A surface crowded with lysines and arginines poses an awkward problem for a binder: each side chain ends in a positive charge that prefers water or an acidic partner, but sits on a flexible hydrocarbon stalk. This site on the ribosome-associated translation inhibitor RaiA, from a Candidatus Woesearchaeota archaeon, mixed such residues with aromatic rings and a few acids, spread over helices and loops.

The target sequence: MKLTQPIIQYYGLEDLSAIDQATVKKISADYHKKIQRSLGKQTSLKVHIKTHDTEGKKRKYSVVLTAVAADRTFTSHLADWDINRALHKTFKYLDREILKKKRPEDVGIGGKSQRGWPKKKK

The starting design, an 87-residue minibinder: QSIVEIIMEKLEEINDLEVLEKIKEMLEEIMKDLEKVGDKLLELKEDSEYAKEIDDIMYELYKTFVGVDDIRDYVVELMEELEEELN

The two are predicted to dock like this:
């Protein structure tokens, strides 16, 4: 019984259309690259989509993100009526949590912005 | 170089906290308006024969929303750095 877990694990995608599932995976993979770059180490990511039916045909989406790097865990949770906005907002909040708790070994040399934007490019 | 990156570079030229704060507030208002349009598109999509086309429009709107939020976030970083320099 040998089980390996993928670096990005998804939960709750079955309530989404196939197009939305693919979009969630693409957006999450893009942010995962940024998070690993920011932390400078291999980081696992759990993406949990909770779908809530409301009145009419409207659905609200809660996104729970958990990032684990070595001995540290970071979590964020936000909701929105648009699944892509929910995912974006939740990843942005996760980035803030990571930045608030950076250790010296997590920070690269060179004075870049919190999101890696070059300050002296121009 | 994307439009977002061009705007960020030009924002670096602003060394006035009050101006940066006003720009941040304008960007936040734009985000609220983009959300309103997105929510209206969700209503329009309901039972529409053009549901797929509306989904495509919503995805482009989402990308615009992300770009504006990235710019707002950069304004906040610039404000924090300027506050540190003035102290």
């Amino acid at each position: 019984m040998k089980l390996t877990q993928p670096i990005i694990q998804y939960y709750g995608l079955e309530d989404l259309s196939a197009i939305d599932q693919a979009t969630v995976k693409k957006i999450s993979a893009d942010y995962h690259k940024k998070i690993q770059r920011s932390l400078g180490k291999q980081t696992s990511l759990k993406v949990h989509i909770k779908t809530h039916d409301t009145e009419g045909k409207k659905r609200k989406y809660s996104v729970v993100l958990t990032a684990v790097a070595a001995d540290r865990t970071f979590t964020s949770h936000l909701a929105d009526w648009d699944i892509n906005r929910a995912l974006h907002k939740t990843f942005k909040y996760l980035d803030r949590e990571i930045l608030k708790k950076k250790r010296p070994e997590d920070v690269g040399i060179g004075g870049k912005s919190q999101r890696g934007w070059p300050k002296k490019k121009k | 170089q994307s439009i977002v990156e061009i705007i960020m570079e030009k924002l670096e030229e602003i060394n006035d906290l009050e101006v940066l704060e006003k720009i941040k507030e304008m960007l936040e208002e734009i985000m609220k308006d983009l959300e309103k349009v997105g929510d209206k598109l969700l209503e329009l999509k309901e039972d529409s024969e053009y549901a797929k086309e509306i989904d495509d429009i919503m995805y482009e709107l989402y990308k615009t929303f992300v770009g504006v939020d990235d710019i707002r976030d950069y304004v906040v970083e610039l404000m924090e750095e300027l506050e540190e320099e003035l102290n």

All structures and binding effects described here were computed, and only experiments could confirm them.

In the starting model, binder helix 3 supplied most of the interface. Its Y59, Y62, F65 and V66 lay against the target's helices, its D69, D70 and D73 paired with target K92, and its Y74 met target W117. From binder helix 2, E35 and D39 formed salt bridges to target K89 and R85, respectively. Each variant was compared with its parent, the best design up to that point, and all replacements were in the binder.

E9A/Y59E/E77G was predicted to be strongly deleterious. In the parent, Y59 rested on target T23, E77 touched target S113 and hydrogen-bonded to the backbone of target Q114, and E9 had no lasting partner. The variant could not be placed reliably. Losing a ring and putting flexible glycine into helix 3 may both have contributed.

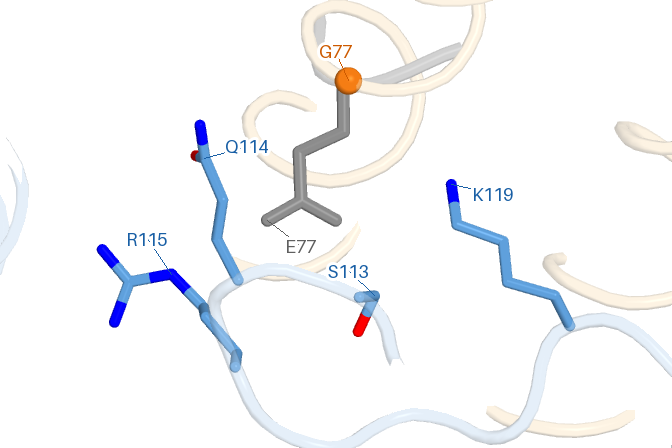
E77G overlaid on the parent's pose near target S113, Q114, R115 and K119, with the old side chain gray, the new one orange and target residues blue. Throughout, dashed lines are the polar contacts of just the one model drawn; some don't hold up in repeat predictions, and the text doesn't count them.

For E13D/G38D, the prediction was also strongly deleterious. Binder E13 in helix 1 had only grazed target K122, as G38 in helix 2 had grazed target R85, and no dependable complex emerged. Such faint contacts explained little, although aspartate is a poor helix former and might not have fitted where glycine sat.

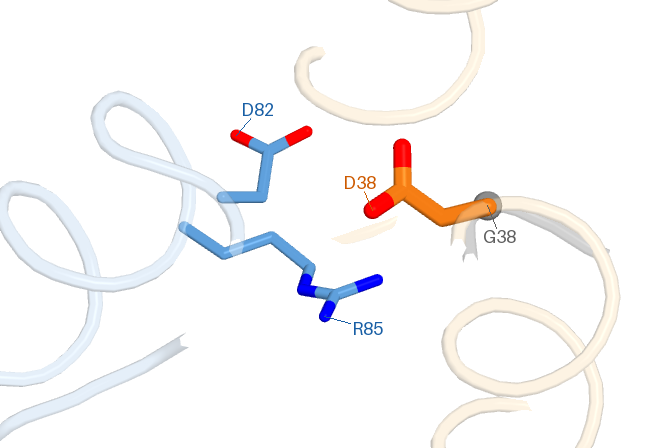
G38D overlaid on the parent's pose, with target D82 and R85.

E9D/E35S had a large deleterious effect in the prediction. Binder E9 had no regular contact, but E35 had made a backbone hydrogen bond with target R85, packed against it and paired with target K89. The new binding mode was unresolved. Short, uncharged serine cannot keep a salt bridge, which made it the likelier cause.

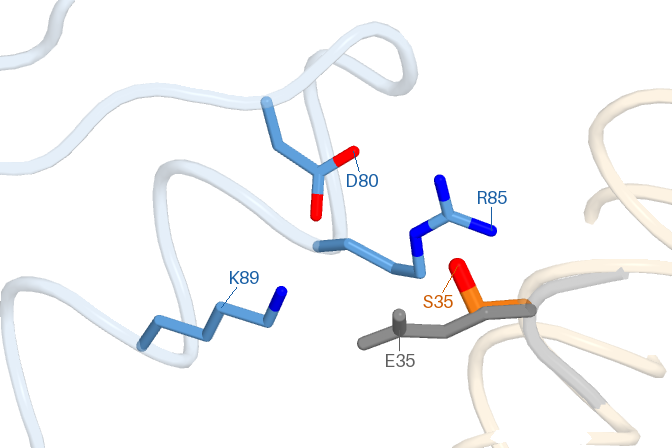
E35S superimposed on the parent's pose, with target D80, R85 and K89.

E43D/F65V/D70W was predicted to be deleterious. Binder F65 had lain across target R85, H88 and K89, binder D70 had paired with target K92, and binder E43 had merely brushed target K58. Valine offers less packing surface and tryptophan removes a complementary charge, but with the variant's placement uncertain, neither could be singled out.

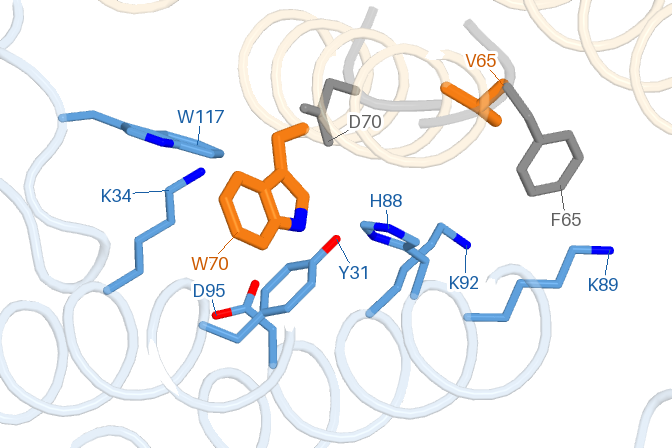
D70W and F65V among target Y31, H88, K89, K92 and W117.

K10S/V66L came out as strongly deleterious to predicted binding. The parent's V66 sat against target H88, while its K10 had no consistent contact. No reliable arrangement was found for the variant. Leucine may have crowded the histidine, or serine may have weakened helix 1.

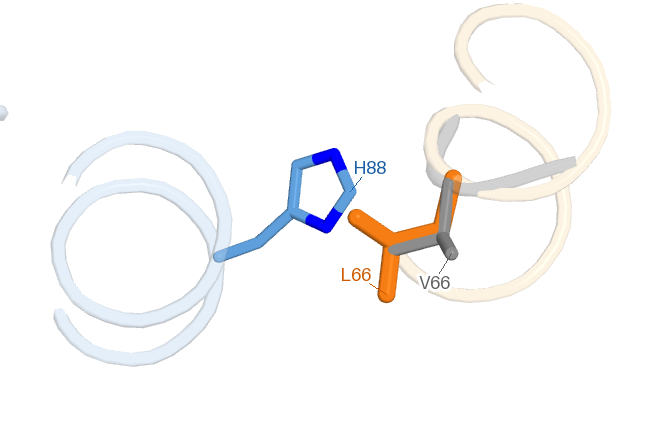
V66L overlaid on the parent's pose beside target H88.

A strongly deleterious effect was predicted for E12Y/Y62F/D70Q. Binder Y62 had contacted target I27 and N84, and binder E12 had skimmed target P118, K119 and K122. The replacements added bulk at that edge, removed the Y62 hydroxyl and neutralized one partner of target K92. Either polar loss could have mattered, but the model was too uncertain to show new contacts.

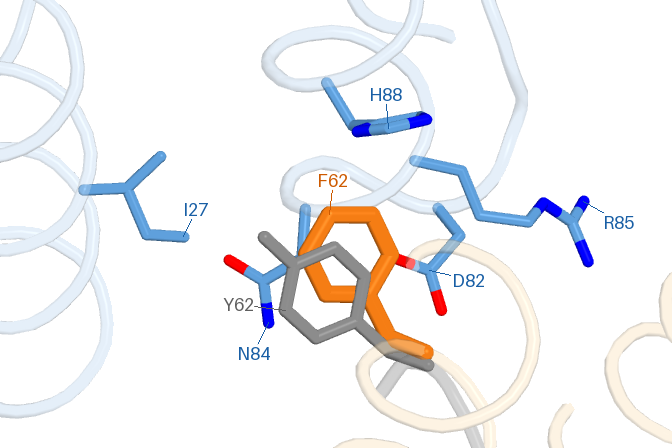
Y62F placed on the parent's pose, with target I27, D82, N84, R85 and H88.

F65Y/E81K was predicted to be roughly neutral, and the parent was retained. Binder Y65 still lay against target R85 and H88, though no longer K89. Reversing the charge at binder position 81 removed its packing and salt bridge with target K119. Unless the two effects cancelled, this suggested that position 65 accepted another aromatic ring and that the outlying salt bridge was dispensable.

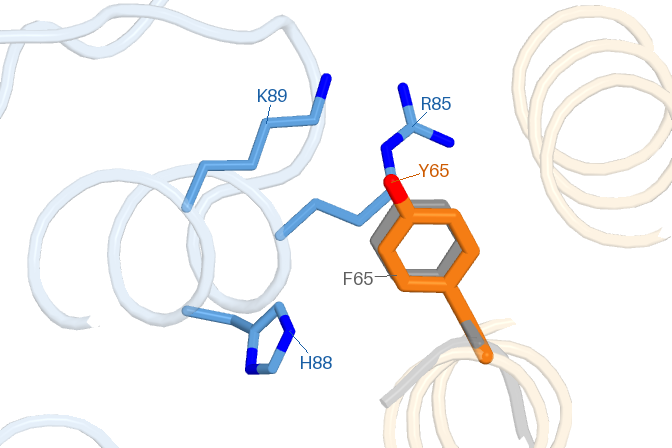
F65Y with target R85, H88 and K89.

With E43R/D70E/E81D, the computed effect was deleterious. Binder positions 70 and 81 kept the charges that had paired with target K92 and K119, but their reach changed, and position 43 became positive near target K58. The complex was poorly defined, leaving both salt-bridge geometry and repulsion as possible explanations.

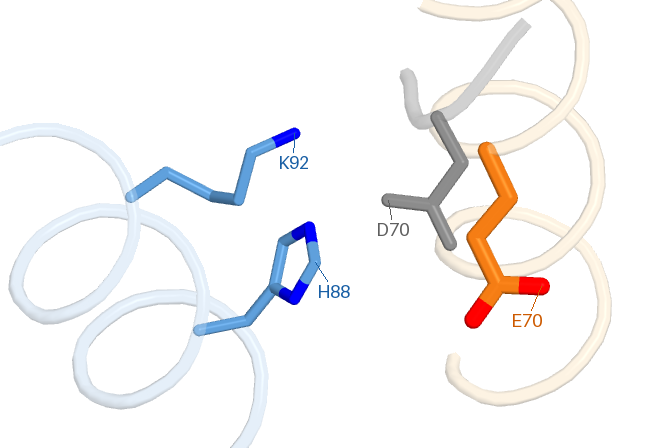
D70E with target H88 and K92.

K10I/F65E was predicted to be highly deleterious. Binder K10 had no steady contact to lose, whereas F65 had been packed among target R85, H88 and K89. Glutamate might seem a natural partner for those residues, yet the variant found no convincing placement. A plausible reading was that their stalks and ring needed a broad surface to lean on more than another charge.

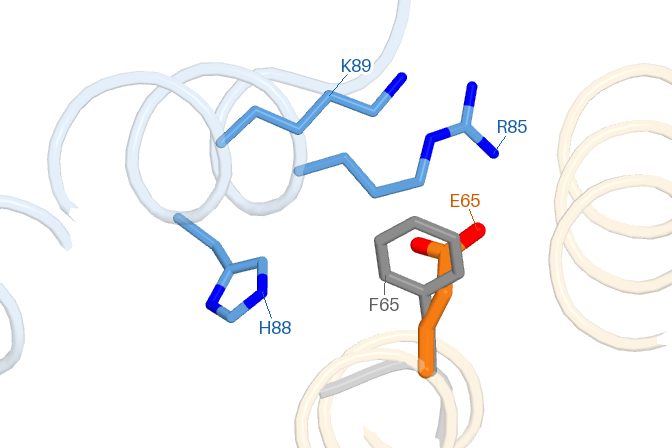
F65E overlaid on the parent's pose, with target R85, H88 and K89.

The prediction for F65A/E80R was deleterious. Alanine removed the same ring from target R85, H88 and K89, while binder E80 had no persistent partner. Lost packing was the simpler explanation, although the variant gave no trustworthy complex in which to check it.

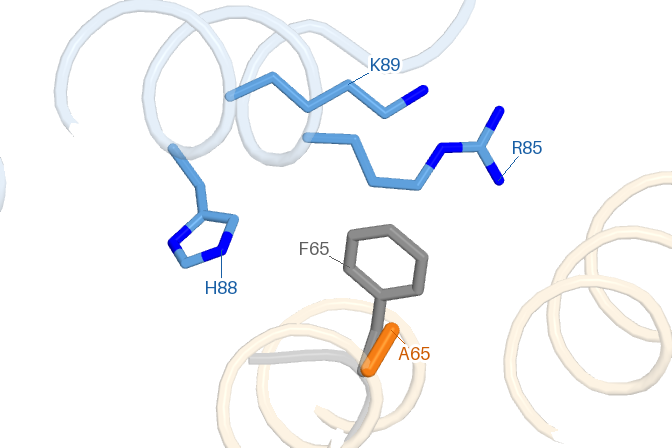
F65A superimposed on the parent's pose, with target R85, H88 and K89.

Y59N/F65W/E77H was predicted to be strongly beneficial and became the new parent. The binder shifted on the target. Its position 59 traded packing on target T23 for a hydrogen bond to target H88, its W65 lay against target K89 and K92, and its position 77 left target S113 and Q114 to rest on target W117. A broad indole suits lysine stalks, and histidine offers a flat face to a tryptophan, so all three replacements may have helped, though none was tested alone.

The shift also brought binder K63 onto target H88 and binder V66 onto target K92. Binder E35 escaped the like charge of target D80 but stopped packing on target R85, binder Y62 left target I27, and binder D55 came near another acid, target D20.

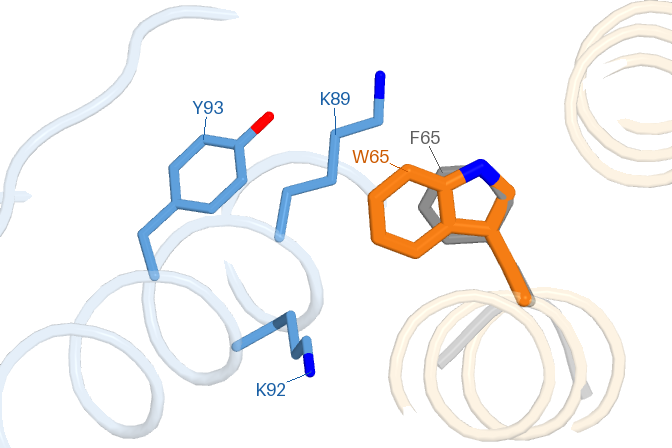
F65W with target K89, K92 and Y93, the old binder overlaid on the new pose.

Against this parent, M8K/E35D/H77F was predicted to be strongly deleterious. Binder D35 kept the contacts of E35 and added a salt bridge to target R85, F77 still lay on target W117, and position 8 lost only a faint touch on that tryptophan. These contacts did not explain the result. Lysine may have disturbed the binder's own packing, or the polar ring of histidine may have mattered.

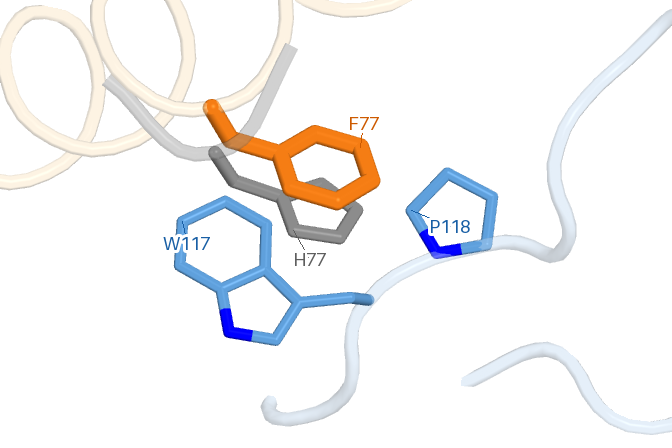
H77F beside target W117 and P118.

L42F/D69M/D73Y likewise gave a strongly deleterious prediction. In the parent, D69 packed against target K92 and paired with target R96, while D73 paired with both and touched target W117. Binder L42 only brushed target W81 and D82. The variant had no well-defined placement, plausibly because two acids facing a basic patch were lost together.

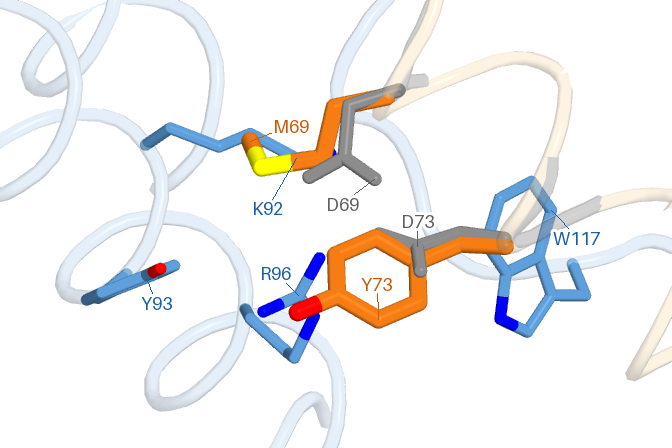
D73Y and D69M overlaid on the parent's pose, with target K92, Y93, R96 and W117.

E5L/E12D/H77F was computed to be strongly deleterious. Binder E5 had no stable contact in this parent, E12 just reached target P118, and H77 rested on target W117. The new contacts could not be established. A second setback involving F77 suggested that phenylalanine was a poor substitute for histidine, though other replacements accompanied it both times.

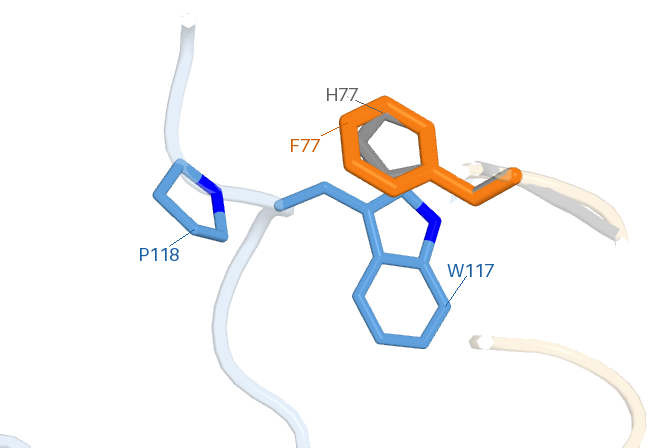
H77F placed on the parent's pose, with target W117 and P118.

For E12M/L42P/D69E, a large deleterious effect was predicted. Binder E12 and L42 had made only glancing contacts, but proline inside helix 2 would remove a backbone hydrogen bond and could kink it. The longer acid at binder position 69 might also have fitted target K92 and R96 less well. No reliable complex was available to separate these possibilities.

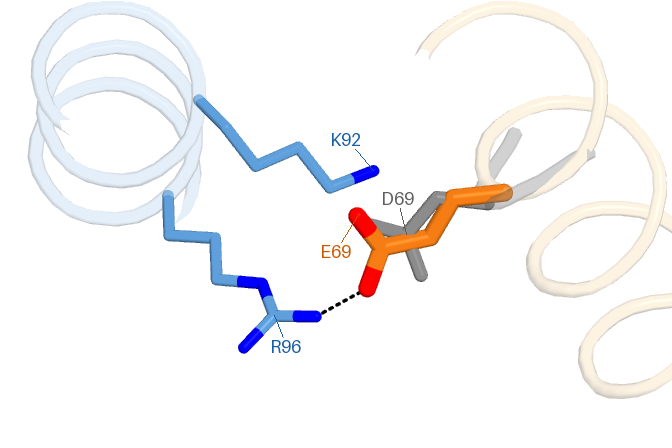
D69E with target K92 and R96.

E9D/E35D was predicted to be beneficial and was carried forward. Binder D35 preserved the backbone hydrogen bond with target R85 and the salt bridge to target K89, position 9 gained a faint contact with target K112, and binder Y62 now packed against target D82. The shorter acid may have allowed closer seating, but the contacts changed too little to be sure. Each replacement had earlier appeared in a variant predicted to be strongly deleterious, a reminder that a combination's result need not apply to each member.

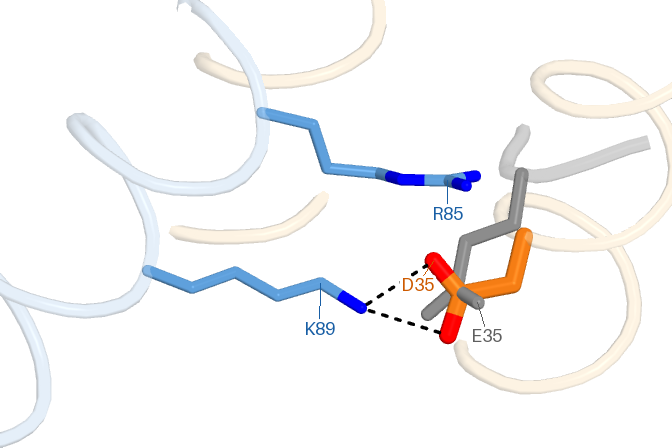
E35D with target R85 and K89.

The best design overall carried E9D/E35D/Y59N/F65W/E77H. It was predicted to be far better than the start, with a confidently modelled interface.

Its sequence: QSIVEIIMDKLEEINDLEVLEKIKEMLEEIMKDLDKVGDKLLELKEDSEYAKEIDDIMNELYKTWVGVDDIRDYVVHLMEELEEELN

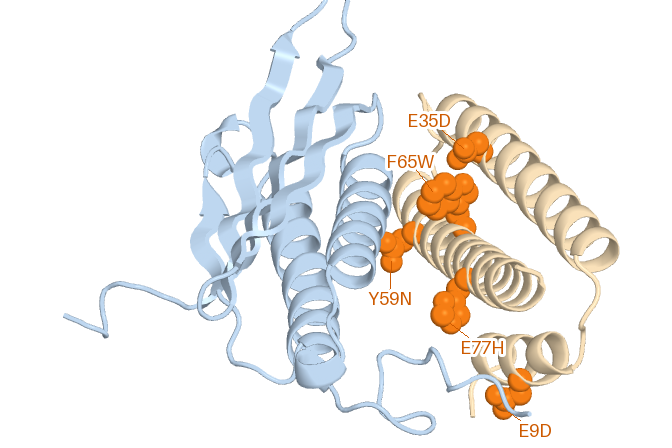
The whole final complex, with the target pale blue, the binder pale orange and side chains that differ from the start as orange spheres.

The predictions favored a helix that laid broad side chains along the target's basic residues and set acids beside their charged tips. At binder position 65 that meant an aromatic ring, with tryptophan against target K89 and K92 in the best design. Binder Y62 packed on target D82, N84, R85 and H88 and hydrogen-bonded to D82, while a polar N59, the long K63 and a compact V66 gathered around target H88. Binder Y74 and H77 presented rings to target W117.

Around that core, the favored design used short acids: binder D69, D70 and D73 for the patch formed by target K92 and R96, and binder D35 and D39 for target K89 and R85. Because replacements always came in groups, the cautions remained tentative. The predictions argued against a small or acidic residue at binder position 65, neutralizing 35, 69, 70 or 73, lengthening 66, 69 or 70, phenylalanine at 62 or 77, and introducing glycine or proline into the contacting helices.